# Two helices against an aromatic, acid-rimmed surface

The surface this binder covers is a mix of oily and charged. Aromatic rings and aliphatic side chains make up its middle, acidic residues are scattered around them, and a few loops, including the tail of the chain, close off the edge. It belongs to a Knr4/Smi1-like domain-containing protein from Chryseobacterium. The binder is a 74-residue minibinder that lays its second and third helices across this surface.

Every structure and every outcome described here was computed; nothing was measured in a laboratory.

Target sequence: MDITILKSYNANKNSLERHRLRNPEGMSLTEIQELEMALNGGNLFPKAFREYLYIGGKYNALGFNTGLGDFKGMDTYYKKKVKARGLRIDRPYLIIDSFEGYICMFIYLDEGDNPTVWFCSIDEDYDSEDGKSIWKVPEPNFSALVDDLVNKALKGLTPW

Starting design: MEKEDLEDVRKTLKGKPPELFERFLEAVEEYKKAHNEGRGLDVRKYVKDDEDVEKLKKVLARSRVRRFYKNRRQ

Predicted structure:
Amino acid sequence: MDITILKSYNANKNSLERHRLRNPEGMSLTEIQELEMALNGGNLFPKAFREYLYIGGKYNALGFNTGLGDFKGMDTYYKKKVKARGLRIDRPYLIIDSFEGYICMFIYLDEGDNPTVWFCSIDEDYDSEDGKSIWKVPEPNFSALVDDLVNKALKGLTPW
Amino acid sequence: MEKEDLEDVRKTLKGKPPELFERFLEAVEEYKKAHNEGRGLDVRKYVKDDEDVEKLKKVLARSRVRRFYKNRRQ
Repeated sequence: MDITILKSYNANKNSLERHRLRNPEGMSLTEIQELEMALNGGNLFPKAFREYLYIGGKYNALGFNTGLGDFKGMDTYYKKKVKARGLRIDRPYLIIDSFEGYICMFIYLDEGDNPTVWFCSIDEDYDSEDGKSIWKVPEPNFSALVDDLVNKALKGLTPW
Repeated sequence: MEKEDLEDVRKTLKGKPPELFERFLEAVEEYKKAHNEGRGLDVRKYVKDDEDVEKLKKVLARSRVRRFYKNRRQ
């Protein structure tokens, strides 16, 4: 796979074990395609997220929920909880991280190659400081978030 | 130990034994290290009761969100 968006992650993937448990371990194209079939109706994920999975989809070293390979489980769990809370996300979206089962991080699947990143809480106790149940991550897009996490990993700083 | 984490643990464990308070503080610090290292935290290493497991997960989730915003404001 050609890496054209997550260039910093790709360039530094063999250096992250300096401060993280080990270097990233990626998914094969076949594994990515299986997820796309299961979670996006067979359509490609955004290119930046495909690159993320290829570089570190089995182990990311960036501070996304550690030990992650269970995107299907996260998707089932959080979409059920979002619905149960009465929240309405009317656009196609993908769960990409879990904060101990109470907050998820997600991307929209209709924003092209480099999507915006969002939080959703499934419990009022975890809503944003201004009372929102769904709110945007400060970085402008997924690649900006990943670039920041790579920089933190290289410096031995806390990813979050 | 961040001040906000300490306050959250105190509030969450009001009326609970002091040894549980110490275990929660240990878990919060190890959670930060686990994320820095890219590994998970076994919550049941710190607490055994299902109610306490849920309380600890809530504390950890709030702590992670606070760190996320603090680190973006710098």

Each round made one or more swaps in the best design so far, called the baseline, and compared the result with it. A swap was carried forward only if its round produced a new baseline.

## The end of helix 3, near Trp160

Round 1 swapped Asn71 to Gln, near the end of the binder's helix 3. The swap was predicted to be tolerated, with no real change, and the baseline kept Asn71. The Asn side chain had hydrogen-bonded to the backbone of the target's Trp160 and packed against that residue. Gln kept the packing but not the hydrogen bond. Both side chains are neutral and polar, which may be why the exchange cost so little.

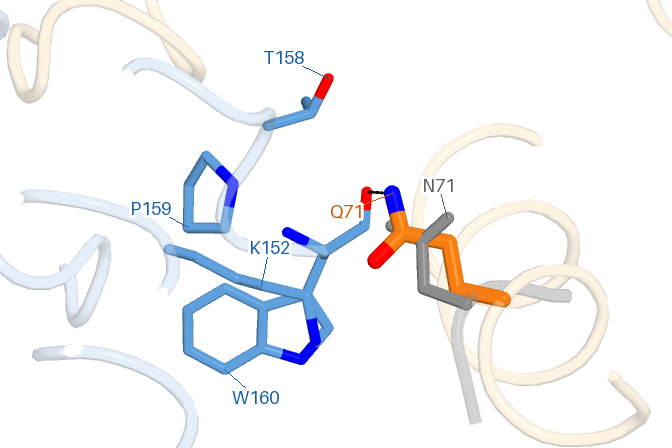
Asn71 to Gln, with the old side chain in gray, the new one in orange and the target's Lys152, Thr158, Pro159 and Trp160 in blue. Here and below, any dashes link polar atoms that lie close in one sampled model; the text goes by what most predictions agree on, which may be fewer bonds.

Round 2 combined Ala61 to Gly, Phe68 to Arg and Arg72 to His, all on helix 3. The calculation disfavored the trio, and the baseline stood. Ala61 had packed on the target's Phe99. Phe68 had sat among Met105, Phe119, Val137, Pro138, Leu145 and Trp160, while Arg72 had formed salt bridges with Glu139 and Asp148. The new side chains could not be placed with confidence. A charged Arg is a poor match for the oily surroundings of Phe68, which may have contributed, but the three effects cannot be separated.

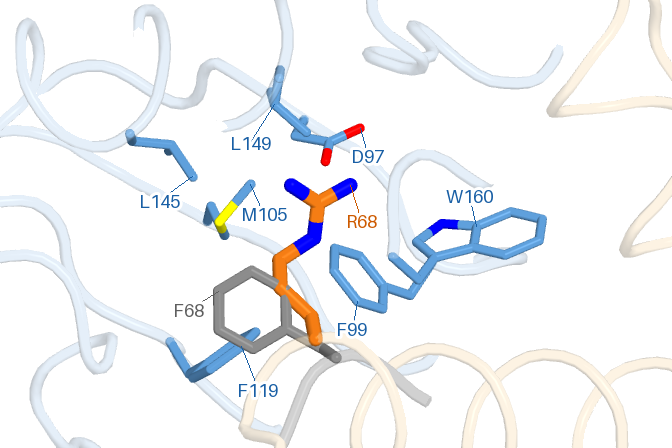
Phe68 to Arg, shown with the target's Phe99, Met105, Phe119, Leu145 and Trp160.

Round 3 paired Glu37 to Arg, on helix 2, with Arg72 to Phe. The pair was predicted to diminish binding and was not kept. Glu37 had met the target's Leu21 backbone to backbone, and Arg72 had bridged Glu139 and Asp148. The model offered no reliable position for either replacement. Phe carries no charge to offer those two acids, a likely part of the problem, though Glu37 changed at the same time.

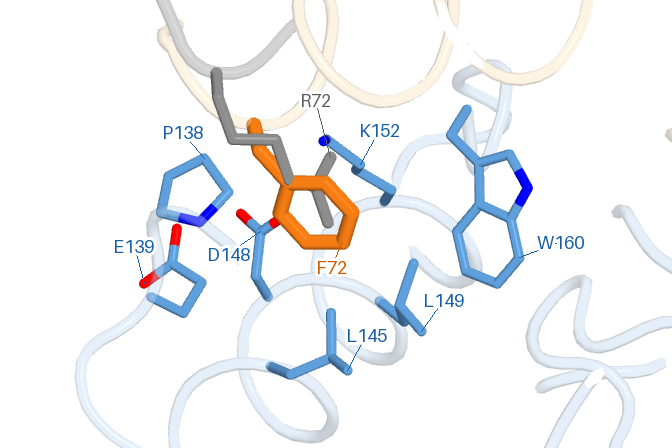
Arg72 to Phe, shown with the target's Pro138, Glu139, Asp148 and Lys152.

Round 4 paired Tyr69 to Ala with Asn71 to Asp. Together they were predicted to be tolerated, leaving the baseline as it was. Tyr69 had hydrogen-bonded to the target's Trp135 and packed on it and on Pro138; Asn71 had its contacts with Trp160. Since the new poses were uncertain, the contacts do not show why so much could be removed at so little predicted cost. One swap may have offset the other.

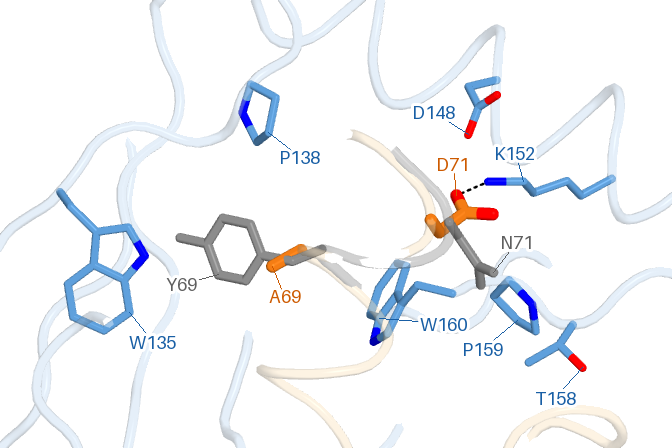
Tyr69 to Ala and Asn71 to Asp, shown with the target's Trp135, Pro138, Lys152 and Trp160.

## Helix 2 and helix 3 together

Round 5 combined His35 to Tyr, on helix 2, with Tyr69 to Met and Asn71 to Gln. The calculation favored the trio, and all three swaps entered the baseline. Tyr35 still packed on the target's Trp160 and added a hydrogen bond to Asn65. Met69 gave up the hydrogen bond to Trp135 but packed on Phe119 as well as on Trp135 and Pro138. Gln71 this time kept the hydrogen bond to the backbone of Trp160. A flexible, nonpolar Met plausibly suits that greasy spot. Gln71 had made no difference alone, so the gain probably involves one or both of the others, but nothing here divides it between them.

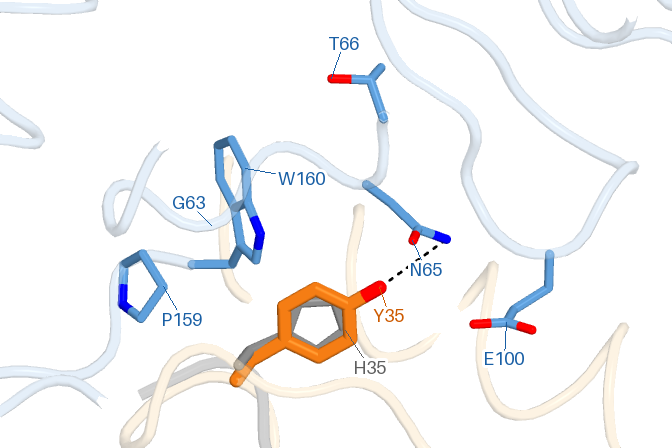
His35 to Tyr, shown with the target's Gly63, Asn65, Glu100 and Trp160.

Round 6 swapped Asn36 to Asp, on helix 2. It was predicted to be damaging, and Asn36 stayed. The binder's backbone at this position kept its hydrogen bond to the target's Arg20, and packing on Thr158 also survived. What went was the side chain's hydrogen bond to the backbone of Thr158. Asp also brings a negative charge, which is costly to take out of water, and the model showed no salt bridge to repay it; that may be the reason.

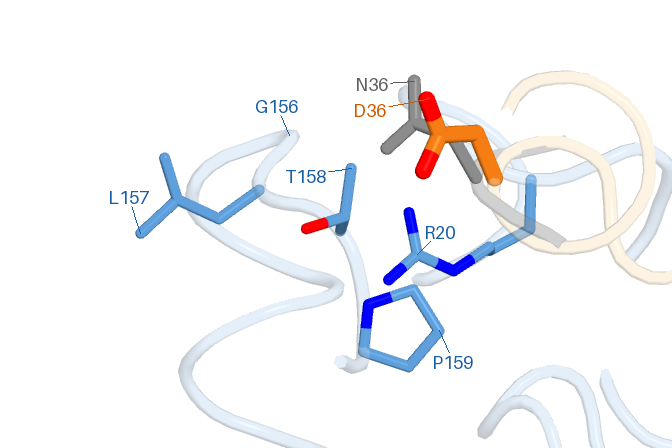
Asn36 to Asp, shown with the target's Arg20, Leu157, Thr158 and Pro159.

Round 7 combined Tyr31 to Phe, Glu54 to Asp and Arg62 to Ile. The trio was predicted to diminish binding and went no further. Each swap lost a hydrogen bond: Tyr31 to the target's Glu100, Glu54 to Tyr102, and Arg62 to Tyr126. Phe31 and Ile62 kept their packing, and the binder's Val65 gained a contact with Phe119. Losing three polar contacts at once is a reasonable explanation, without showing which one mattered most.

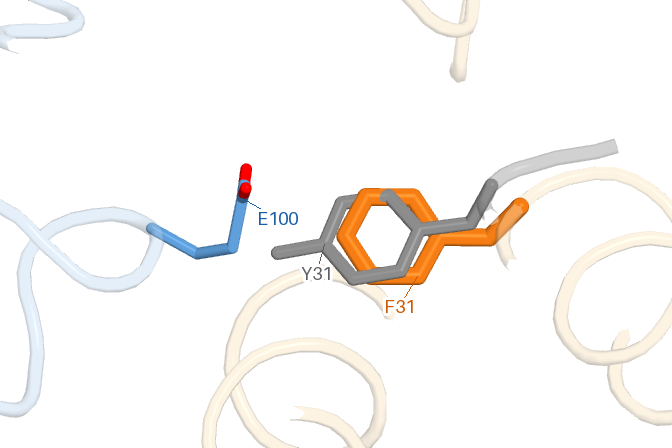
Tyr31 to Phe, shown with the target's Glu100.

Round 8 combined Tyr35 to Phe, Lys58 to Tyr and Arg64 to Trp. The calculation strongly disfavored this set, and the baseline was unchanged. Arg64 had formed a salt bridge with the target's Asp97, hydrogen-bonded to the backbones of Gly63 and Ser98, and packed on Phe99 and Trp160. Tyr35 had its hydrogen bond to Asn65, and Lys58 packed on Tyr102 and Tyr126. None of the replacements settled into a dependable pose. Trp cannot replace the positive charge facing Asp97, which may explain part of the large drop.

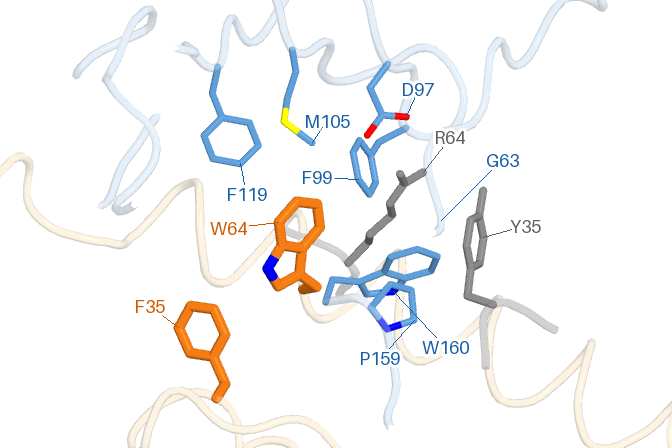
Tyr35 to Phe and Arg64 to Trp, shown with the target's Gly63, Asp97, Phe99 and Trp160.

Round 9 paired Lys57 to Arg with Arg73 to Asn, both on helix 3. The pair was predicted to be damaging and was dropped. Arg57 gained a salt bridge with the target's Glu100 while still packing on Tyr102. Asn73, being neutral, lost the salt bridge that Arg73 had made with Glu129, and the binder's Glu54 lost its hydrogen bond to Tyr102. The new charge pair evidently did not make up for the rest in the prediction, though the two swaps were never separated.

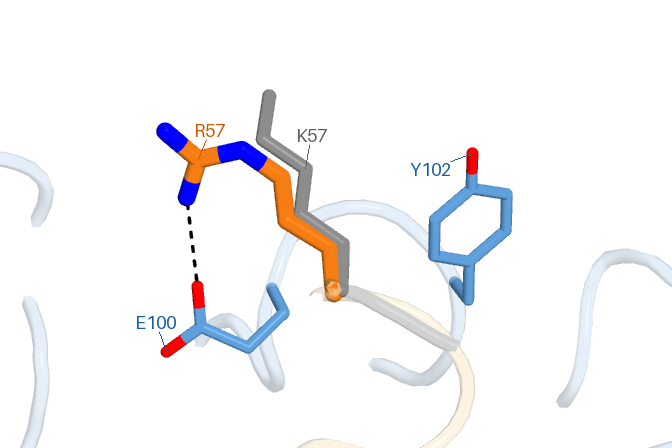
Lys57 to Arg, shown with the target's Glu100 and Tyr102.

## Arg72 and the greasy cluster at Phe68

Round 10 swapped Arg72 to Lys and nothing else. The calculation strongly disfavored it, and Arg72 remained. Arg72 had packed on the target's Pro138 and Glu139 and formed salt bridges with Glu139 and Asp148, despite the like charge of Lys152 nearby. Lys has the same charge, yet it found no confident position. Charge alone therefore seems insufficient; the broader, flat end of Arg may be better at serving two acids at once.

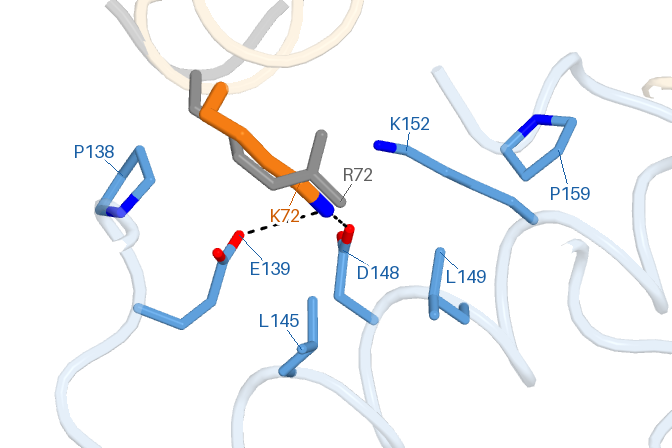
Arg72 to Lys, shown with the target's Pro138, Glu139, Asp148 and Lys152.

Round 11 combined Glu37 to Lys, Lys58 to Arg and Phe68 to Leu. It was predicted to be strongly damaging, and none of the three was kept. Phe68 had packed on the target's Met105, Phe119, Val137, Leu145 and Trp160. Leu is also oily, but it is smaller and has no ring, so it may fill that cluster less well. The poses were again uncertain, and the other two swaps could share the blame.

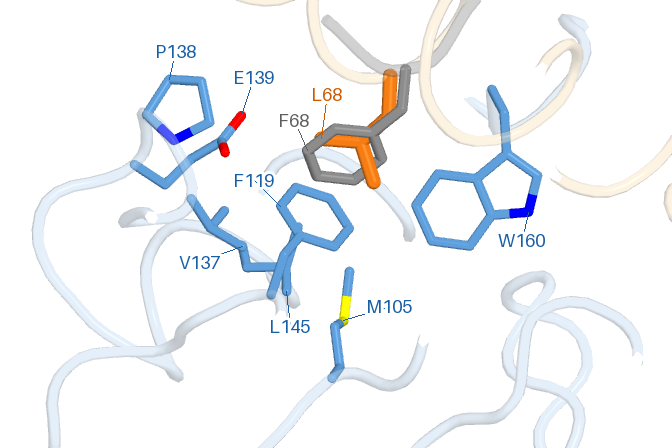
Phe68 to Leu, shown with the target's Met105, Phe119, Val137, Leu145 and Trp160.

## Helix 2 beside Thr158

Round 12 paired Lys32 to Ala with Asn36 to Ala. Together they were predicted to boost binding, and both joined the baseline. Lys32 had made only marginal contact with the target's Thr158, whereas Ala32 packed on both Thr158 and Trp160. Ala36 lost the side-chain hydrogen bond to the backbone of Thr158, but the binder's backbone there still bonded to Arg20. Small, uncharged side chains may simply sit more easily against this edge. How much each swap gave is unknown.

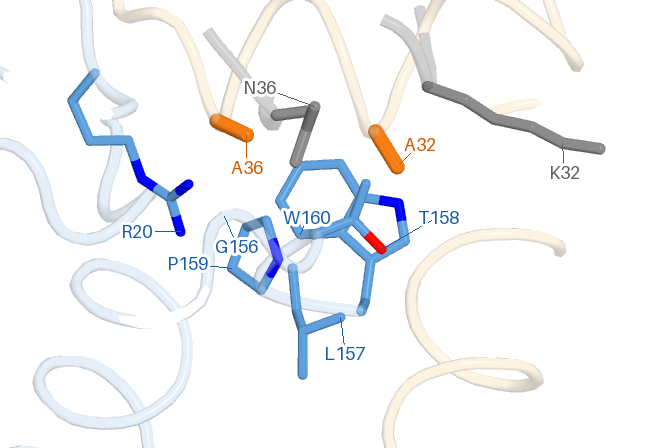
Lys32 to Ala and Asn36 to Ala, shown with the target's Arg20, Thr158, Pro159 and Trp160.

## The middle of helix 3, over Phe99

Round 13 combined Glu54 to Pro, Arg64 to His and Arg73 to Lys. The calculation strongly disfavored the trio, so the baseline held. His64 still packed on the target's Phe99 and Trp160 and gained a hydrogen bond to Trp160, but lost the salt bridge with Asp97 and the hydrogen bonds to the backbones of Gly63 and Ser98. Pro54 lost the hydrogen bond to Tyr102, and Lys73 made no lasting contact in place of the salt bridge to Glu129. The loss of charged and polar contacts is the likely cause, shared in unknown proportions.

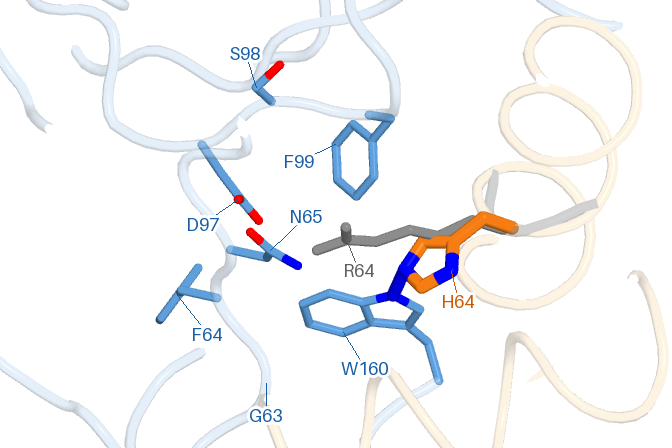
Arg64 to His, shown with the target's Gly63, Asp97, Ser98, Phe99 and Trp160.

Round 14 swapped Val65 to Leu. It was predicted to be advantageous, and Leu65 entered the baseline. Val65 had packed on the target's Phe99 and Ile103; Leu65 kept both and also reached Phe119 and Trp135. The slightly larger oily side chain probably covers more of this nonpolar surface.

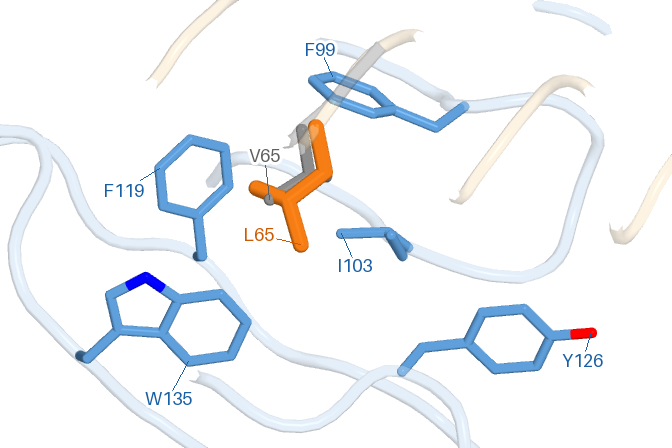
Val65 to Leu, shown with the target's Phe99, Ile103, Phe119 and Trp135.

## The Trp160 edge again

Round 15 swapped Ala32 to Asp. It was predicted to be strongly damaging, and Ala32 stayed. Ala32 had packed on the target's Thr158 and Trp160, while Asp32 hardly met either. A negative charge probably gains nothing beside an aromatic ring and a neutral Thr.

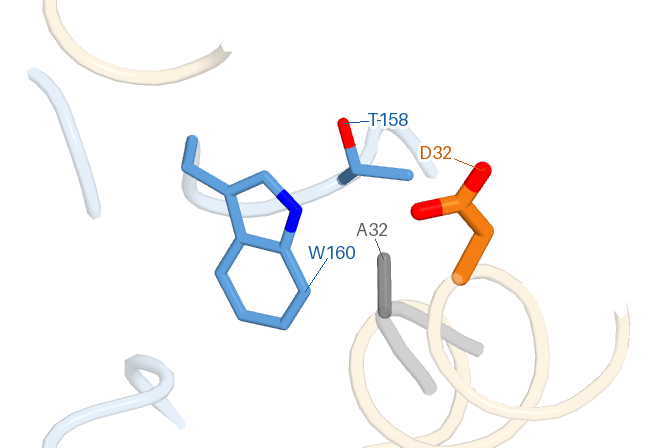
Ala32 to Asp, shown with the target's Thr158 and Trp160.

Round 16 paired Glu37 to Val with Gln71 to Arg. The calculation strongly disfavored the pair, and neither was retained. Arg71 still packed on the target's Trp160 but lost the hydrogen bond to its backbone and placed a positive charge near Lys152. That repulsion may have hurt. Residue 37 made only glancing contacts before and after, so its share is unclear.

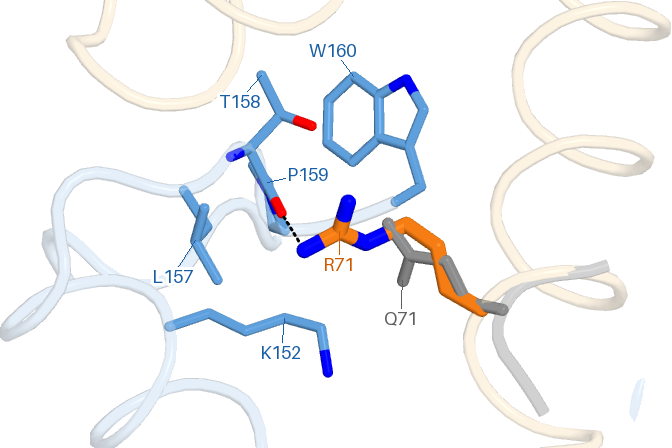
Gln71 to Arg, shown with the target's Lys152, Thr158, Pro159 and Trp160.

Round 17 swapped Gln71 to Asn, restoring the residue of the starting design. It was predicted to diminish binding, and Gln71 was kept. Asn71 made the same kinds of contact with the target's Trp160, and the binder's Arg72 even gained a hydrogen bond to the backbone of Pro159. The contacts do not explain the drop. The two residues had ranked alike in the starting design, so the preference appears to depend on the surrounding changes.

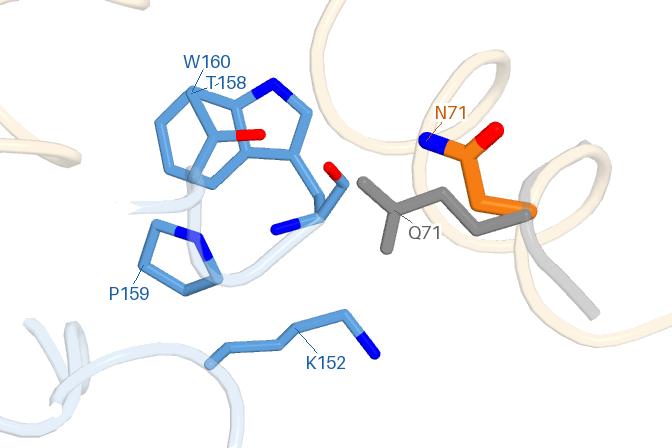
Gln71 to Asn, shown with the target's Lys152, Thr158, Pro159 and Trp160.

## The design that emerged

The best design overall was therefore the baseline set in round 14. It carries Ala32, Tyr35, Ala36, Leu65, Met69 and Gln71, and it is predicted to bind far better than the starting design.

Final design: MEKEDLEDVRKTLKGKPPELFERFLEAVEEYAKAYAEGRGLDVRKYVKDDEDVEKLKKVLARSRLRRFMKQRRQ

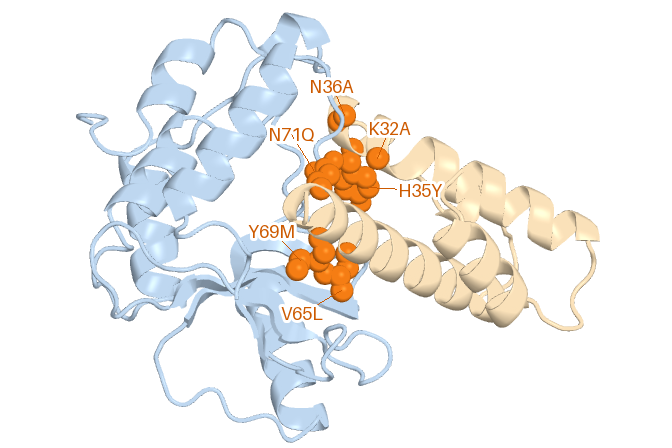
The whole final complex, with the target in pale blue, the binder in pale orange and the side chains that differ from the start as orange spheres.

## What this target wants from a binder

The predictions favor a helix 3 that is oily in the center and positively charged where it meets acids. Position 65 wants an aliphatic side chain, and Leu outdid Val in a direct comparison. Position 68 appears to want a large aromatic one, since Arg and Leu both appeared in losing sets, though never alone.

Arg72 is the clearest charged anchor. Even Lys was strongly disfavored there by itself, so positive charge is not enough. Arg64, facing the target's Asp97, and Arg73, facing Glu129, also look worth keeping, but their replacements were tested only in combination. The same caution applies to the hydrogen-bonding residues Tyr31, Glu54 and Arg62.

Along helix 2, the predictions favor small, uncharged residues near the target's Thr158. Asp was disfavored at both 32 and 36, while Ala arrived at both in one favorable round. Tyr at 35 and Met at 69 came in with another, so their separate worth is unproven; position 69 also tolerated Ala alongside a second swap. At 71, a neutral Gln is the favored choice in the final setting, though not in the starting one.

What to avoid, then, is negative charge beside Thr158 and Trp160, any substitute for Arg72, and, more tentatively, extra positive charge near Lys152 or a smaller or charged residue in place of Phe68.